The target is a YqcC family protein.

Target sequence: MPERDYHSEIADRLLILEQHMRDAGLWSDTPPAPEAFRSTVPFFADRMHLGEWLQFVFIVRIRALIEADAPLPGPCAIHPIAEEWLKSMERQHDALLEVIGEIDALISHGAAQASPRH

Starting minibinder: EKEFEKELKKLIKEELKDPKKEYSEEVIEELAEIIKNAGEVNKPFNPYKNKKDLKKSVKFYVKLFKILEKYGLGYSFQEELDEEIEKIKKR

Structure prediction before any mutation:
């Protein structure tokens, strides 16, 4: 009976993440230029800010994996990067960082459960 | 401005200094390229604007690099995410 539905819990948190980003004015109506999505740098950090990566890459791809009932990669540690990004804008968004930390934990724990071996 | 490139790499070297690790010139050049590219889109800083913003940009990207190094996050997580997406596209 202790089987958790990590996909459902993660999907719920992605909705909360979107809401916090919208409330903070960090949700964009315009995607980055198409060439930004061809970056080979982690989080496309040379071509977009973290909020754009969350909105246009992370949320989109995690939802696609959940809808396909596919494994999610892990471990996930977006929280320390998001913290530095917000500091660079001299902003504090405790609720936003909290939900990112919850998503990190859910993805990391769910990935550890996905394929136990001998 | 060719003086810009020289000052950028000098600041990266200074920010990277760690008594426990040595960083190659390749790392310094990769960080310089990332900072210049990010400056073209002004995110989060414009290193071309003034010396203060150049120093802030260097500090931010060196810190980001050290976080990614510590957690192994950037190469492992992003690569695995891309791999799983490609798998579902083949269905």
């Amino acid at each position: 009976m202790p089987e958790r539905d990590y996909h459902s819990e993660i999907a719920d948190r992605l909705l909360i993440l979107e809401q916090h980003m919208r409330d903070a004015g960090l949700w964009s109506d315009t995607p980055p230029a198409p060439e930004a999505f061809r970056s080979t740098v982690p989080f496309f950090a040379d071509r977009m800010h973290l909020g754009e990566w969350l909105q246009f890459v992370f949320i989109v791809r995690i939802r696609a994996l959940i809808e396909a009932d596919a494994p999610l990669p892990g471990p996930c540690a977006i929280h320390p990067i998001a913290e530095e990004w917000l500091k660079s804008m001299e902003r504090q968004h405790d609720a936003l960082l909290e939900v990112i930390g919850e998503i990190d934990a859910l993805i990391s724990h769910g990935a550890a459960q996905a394929s136990p071996r001998h | 401005e060719k003086e810009f490139e020289k000052e950028l790499k000098k600041l990266i070297k200074e920010e990277l200094k760690d008594p426990k690790k040595e960083y190659s010139e390749e790392v310094i050049e990769e960080l310089a390229e990332i900072i210049k590219n990010a400056g073209e889109v002004n995110k989060p800083f414009n290193p071309y604007k003034n010396k203060k913003d150049l120093k802030k940009s260097v500090k931010f990207y060196v810190k980001l690099f050290k976080i990614l190094e510590k957690y192994g996050l950037g190469y492992s997580f992003q690569e695995e995410l891309d791999e799983e997406i490609e798998k579902i596209k083949k269905r």

Every structure here is a computed model, and every binding outcome is a prediction rather than a measurement.

Does changing the binder by N37G/K43Y/Y71K weaken its hold on the target? No, predicted binding is comparable. In a binder loop, Tyr43 gains contacts with the target's Met48, His49 and Trp85, but Gly37 and Lys71 largely let go of target Arg47 and Pro80. Gains and losses may cancel, and the starting sequence remains the best design so far.

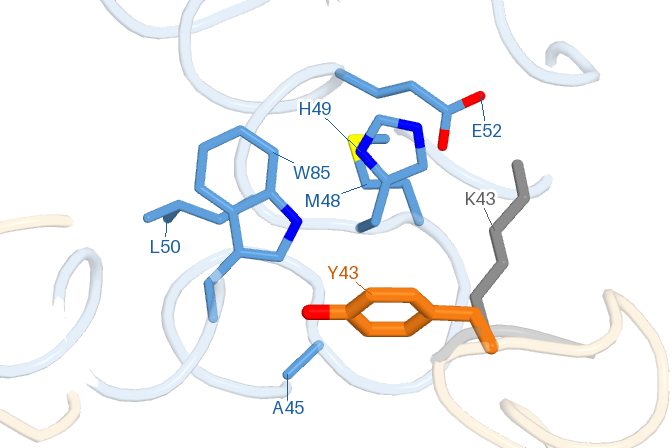
K43Y near target Met48, His49 and Trp85, with the old side chain gray, the new one orange and target residues blue. These views use one predicted model apiece and draw its polar contacts as dashes; the description keeps to bonds found in a majority of the models.

Does L81A make the association less stable? Yes, in the model it does. Leu81, on the binder's fourth helix, rests against target Arg61 and Pro73. Alanine hardly reaches either, probably leaving a gap that leucine fills.

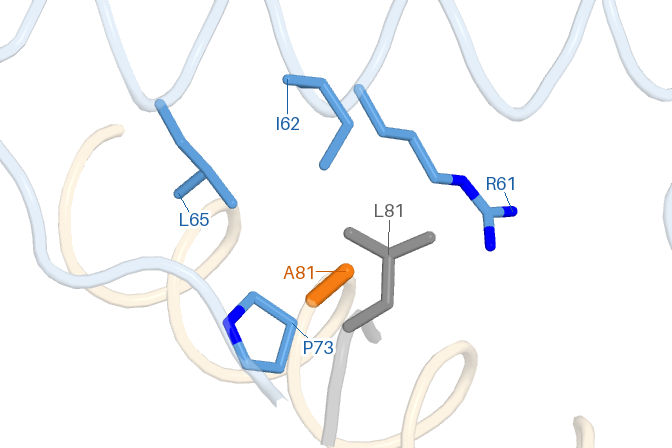
L81A beside target Arg61, Leu65 and Pro73.

Is A32L/L73S/E80F at least as good as the best design so far? No, its predicted binding falls short. Binder position 32 has no steady contact either way, and Phe80 gains one with target Pro73. Small, polar Ser73 loses most of leucine's contact with target Ala77, a plausible cost, though it is not tested alone.

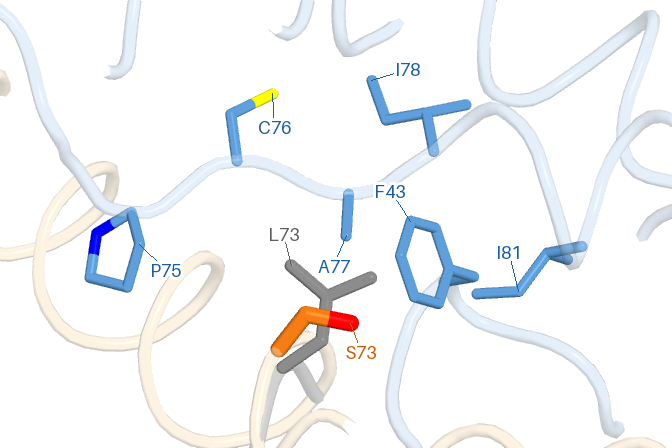
L73S with target Phe43, Ala77 and Ile81.

Does I34G bind more poorly than the best design so far? Yes, that is the prediction. Ile34, on the binder's second helix, lies against target Val41 and Asp46, whereas glycine only grazes Asp46. Its flexibility may also loosen the helix.

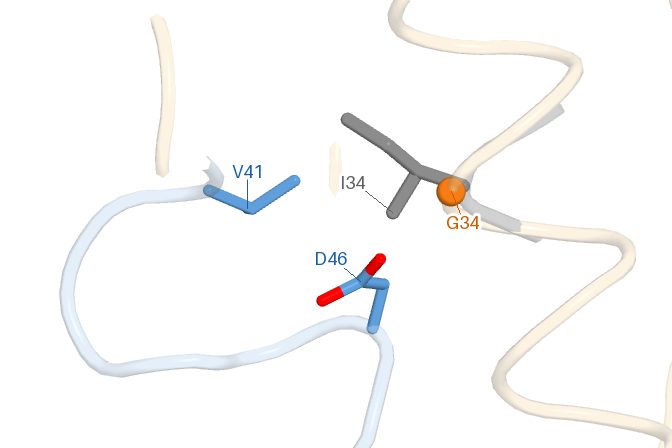
I34G beside target Val41 and Asp46.

Does R91W destabilize the complex? No, computed stability is about the same. The binder's terminal arginine hydrogen-bonds to the backbone of target Ala68, while tryptophan finds no lasting partner. That bond seems to matter little, and the change is not kept.

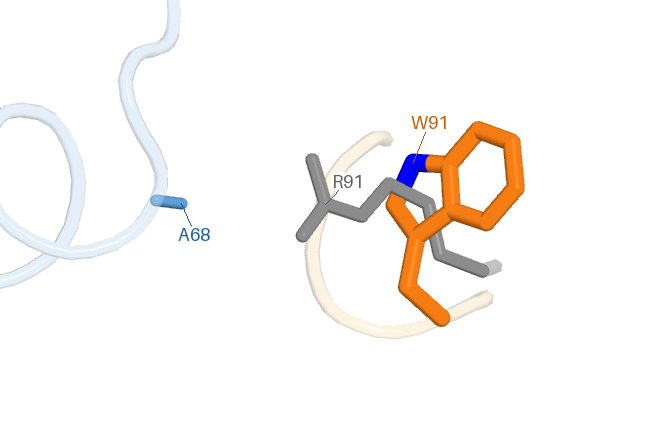
R91W near target Ala68.

Can F45S/I67M/Y71V match the best design so far? No, it is predicted to bind less well. On the binder's third helix, Met67 keeps target Pro80 and Glu84 and adds Ile81. However, Ser45 and Val71 lose touch with target Ser88 and Pro80, respectively, so removing the aromatic rings may outweigh the gain.

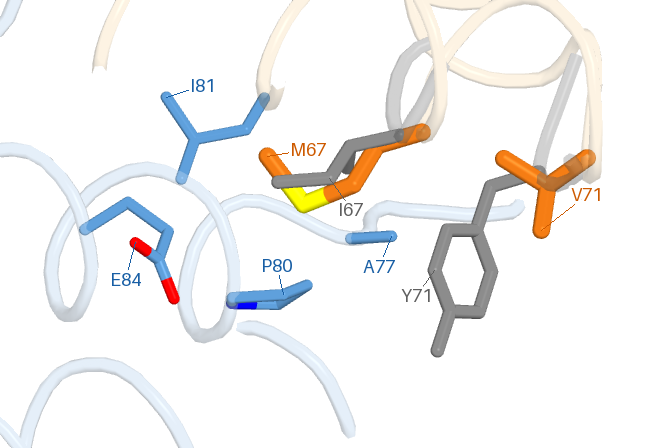
I67M and Y71V with target Pro80, Ile81 and Glu84.

Is L64Y a weaker binder than the best design so far? No, it is predicted to bind more strongly. Leu64, on the binder's third helix, touches target Ile81. Tyrosine keeps that contact, reaches target Ala45 and hydrogen-bonds to the backbone of Pro42. A ring tipped with a hydroxyl seems to suit this mix of nonpolar surface and exposed backbone, and L64Y is carried forward.

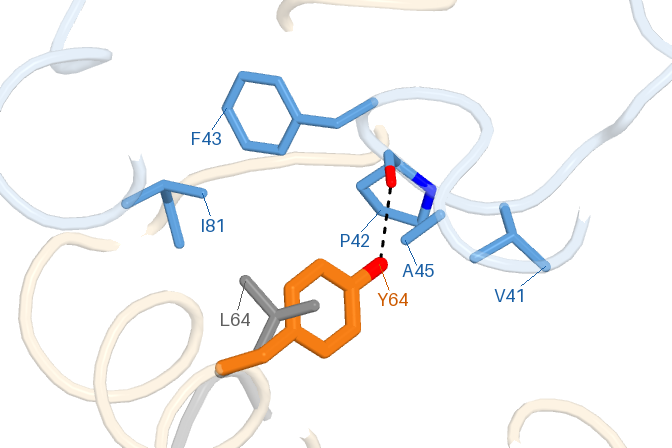
L64Y among target Pro42, Ala45 and Ile81.

Does L68D make the association less stable? Yes, modeled stability drops. Leu68, also on the binder's third helix, covers target Pro42 and Phe43, while aspartate retains only Pro42. A charge is probably costly against this greasy patch, and contacts with target Asp46 disappear too.

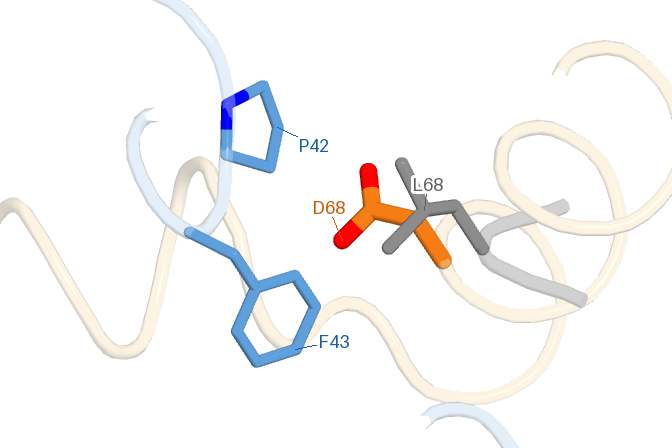
L68D beside target Pro42 and Phe43.

Does V41S/L68D/E80R clear the bar set by the best design so far? No, predicted binding is far worse. Binder position 80 trades a salt bridge with target Arg117 for contact with Pro73 and hydrogen bonds to the Gly74 and Pro75 backbone. Meanwhile, Ser41 slips from target Arg47, Asp68 only skims target Pro42 and Phe43, and binder Tyr64 loses its hydrogen bond. L68D hurts alone, so it likely explains part of the drop.

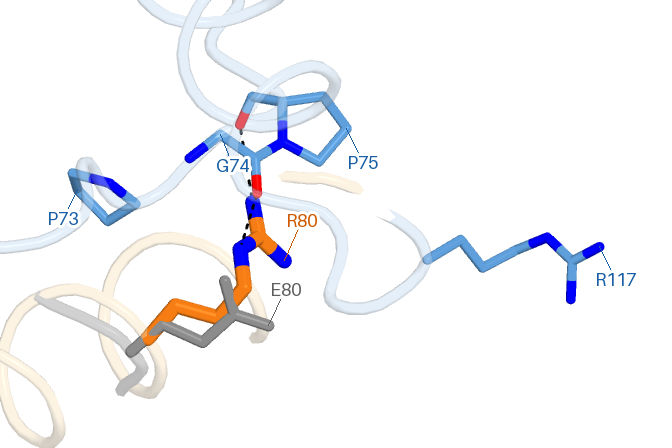
E80R with target Pro73, Gly74, Pro75 and Arg117.

Does N42F/K43P/E80K bind more poorly than the best design so far? No, predicted binding is stronger, and all three changes are kept. Where the binder's Asn42 has no steady partner, Phe42 nestles among target Ala45, His49, Leu50 and Trp85, and its backbone hydrogen-bonds to Trp85. Pro43 gives up lysine's contacts, including a salt bridge to target Glu52, but may stiffen the loop, where binder Val41 now pairs with the backbone of target His49. Binder Lys80 meets target Pro73 and bonds to the Gly74 backbone. No single change can take the credit.

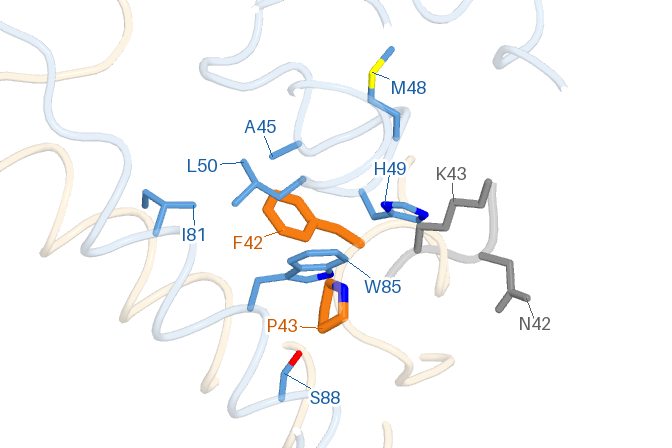
N42F and K43P near target His49, Leu50 and Trp85, with the old binder laid onto the new pose.

Does F42G/Y64L/K80E destabilize the complex? Yes, according to the prediction. Gly42 has no ring to offer target His49 and Trp85, while Leu64 and Glu80 forfeit the hydrogen bonds to target Pro42 and Gly74. This fits the earlier advantage of tyrosine at binder position 64, though all three changes may contribute.

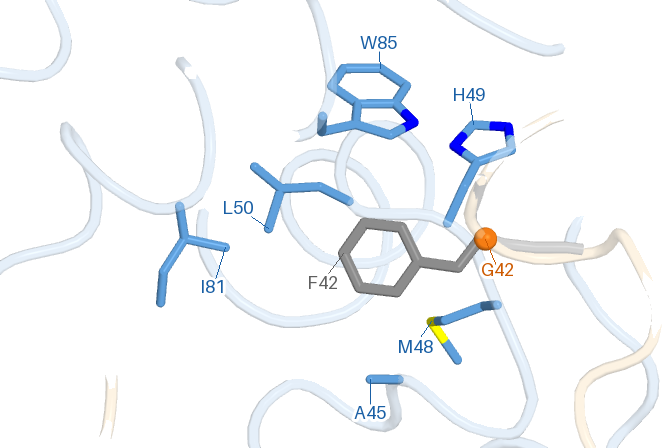
F42G among target Ala45, His49, Leu50 and Trp85.

Is K63R at least as good as the best design so far? Yes, it matches it in predicted binding. From the binder's third helix, either positive side chain forms a salt bridge with target Glu84. With no clear gain, lysine stays.

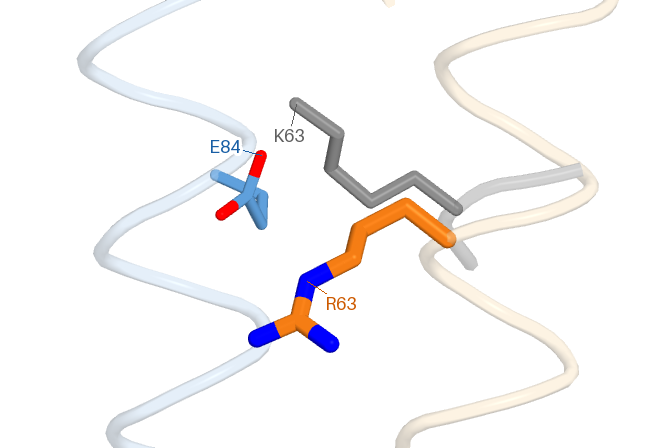
K63R beside target Glu84.

Does A38R weaken binding? Yes, and the predicted loss is large. Both side chains touch target Asp46 from the binder's second helix, but with arginine, binder Val41 loses its backbone bond to target His49, and binder Phe42 loses target Ala45 and Leu50. The extra bulk may push the neighboring loop out of place.

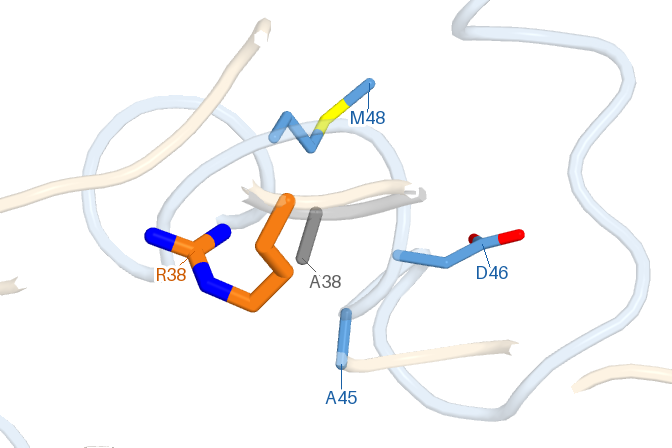
A38R with target Ala45, Asp46 and Met48.

Does E84L make the association less stable? No, modeled stability is similar. On the binder's fourth helix, leucine keeps glutamate's contacts with target Leu65 and Pro71 and adds Leu72 and Pro73. The contacts do not clearly explain the lack of benefit, and glutamate stays.

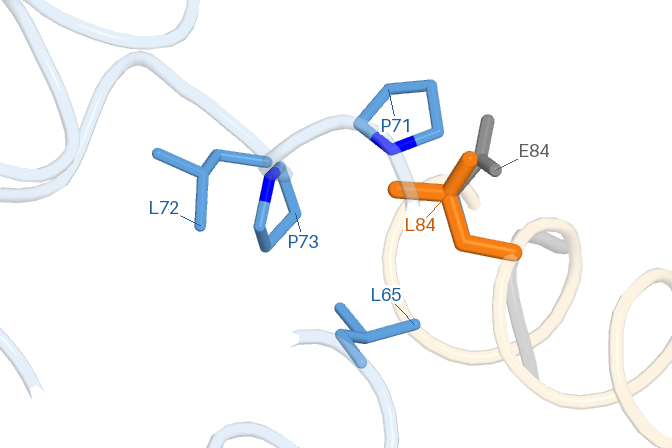
E84L against target Leu65, Pro71, Leu72 and Pro73.

Can A38T/F42M/L81I keep up with the best design so far? No, it falls short in the prediction. Thr38 still touches target Asp46, and Ile81 holds target Arg61 and Pro73 while adding Leu65. Met42, however, loses target Leu50 and Trp85, and binder Val41 comes away from the target. The missing ring or crowding at position 38 could be responsible.

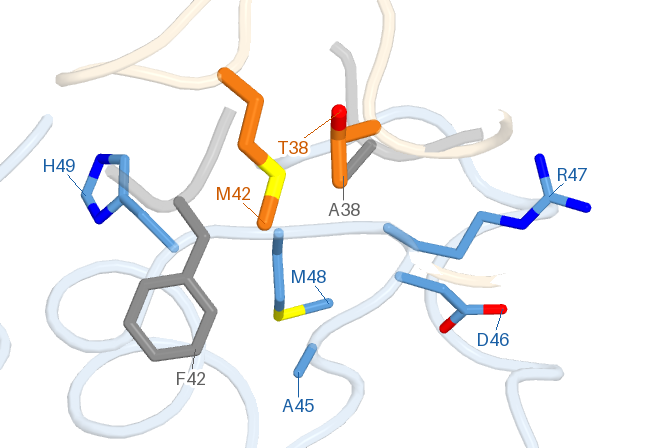
F42M and A38T near target Ala45, Asp46, Met48 and His49, with the old binder laid onto the new pose.

Does V41I bind more poorly than the best design so far? No, predicted binding is comparable. Isoleucine keeps the binder loop against target Arg47 and Met48. The backbone bond to target His49 disappears, suggesting that it is not essential by itself, and valine is retained.

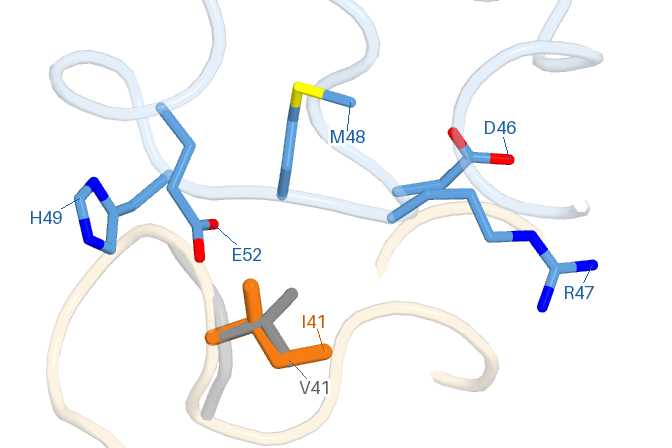
V41I beside target Arg47, Met48 and His49.

The best design overall carries N42F/K43P/L64Y/E80K and is predicted to bind far better than the start, with a confidently modeled interface.

Final sequence: EKEFEKELKKLIKEELKDPKKEYSEEVIEELAEIIKNAGEVFPPFNPYKNKKDLKKSVKFYVKYFKILEKYGLGYSFQEKLDEEIEKIKKR

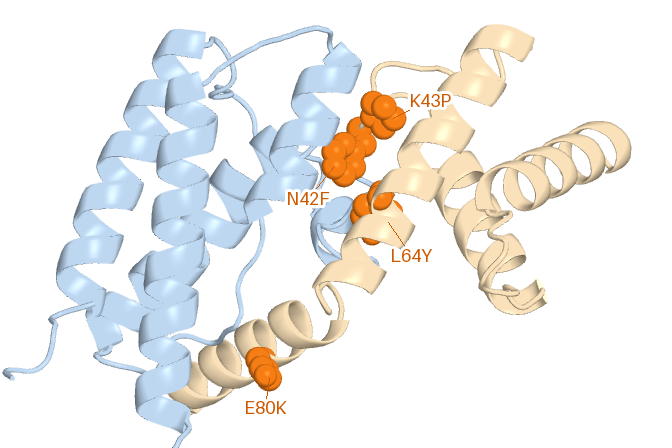
The final complex, with the target pale blue, the binder pale orange and side chains that differ from the start as orange spheres.

So what does this target want from a binder? The predictions favor substantial nonpolar side chains at binder positions 34, 68 and 81: isoleucine against target Val41 and Asp46, leucine over Pro42 and Phe43, and leucine by Arg61 and Pro73. At binder position 64, they prefer a tyrosine that adds a hydrogen bond to the target backbone. They also favor, as a set, an aromatic Phe42 near target Trp85, Pro43 beside it, and Lys80 reaching the backbone of target Gly74.

The models leave some freedom in the binder, accepting valine or isoleucine at 41, either lysine or arginine at 63, leucine at 84 and tryptophan at 91. They argue against shrinking Ile34 or Leu81, putting a negative charge at 68, or replacing the small Ala38 with something bulky.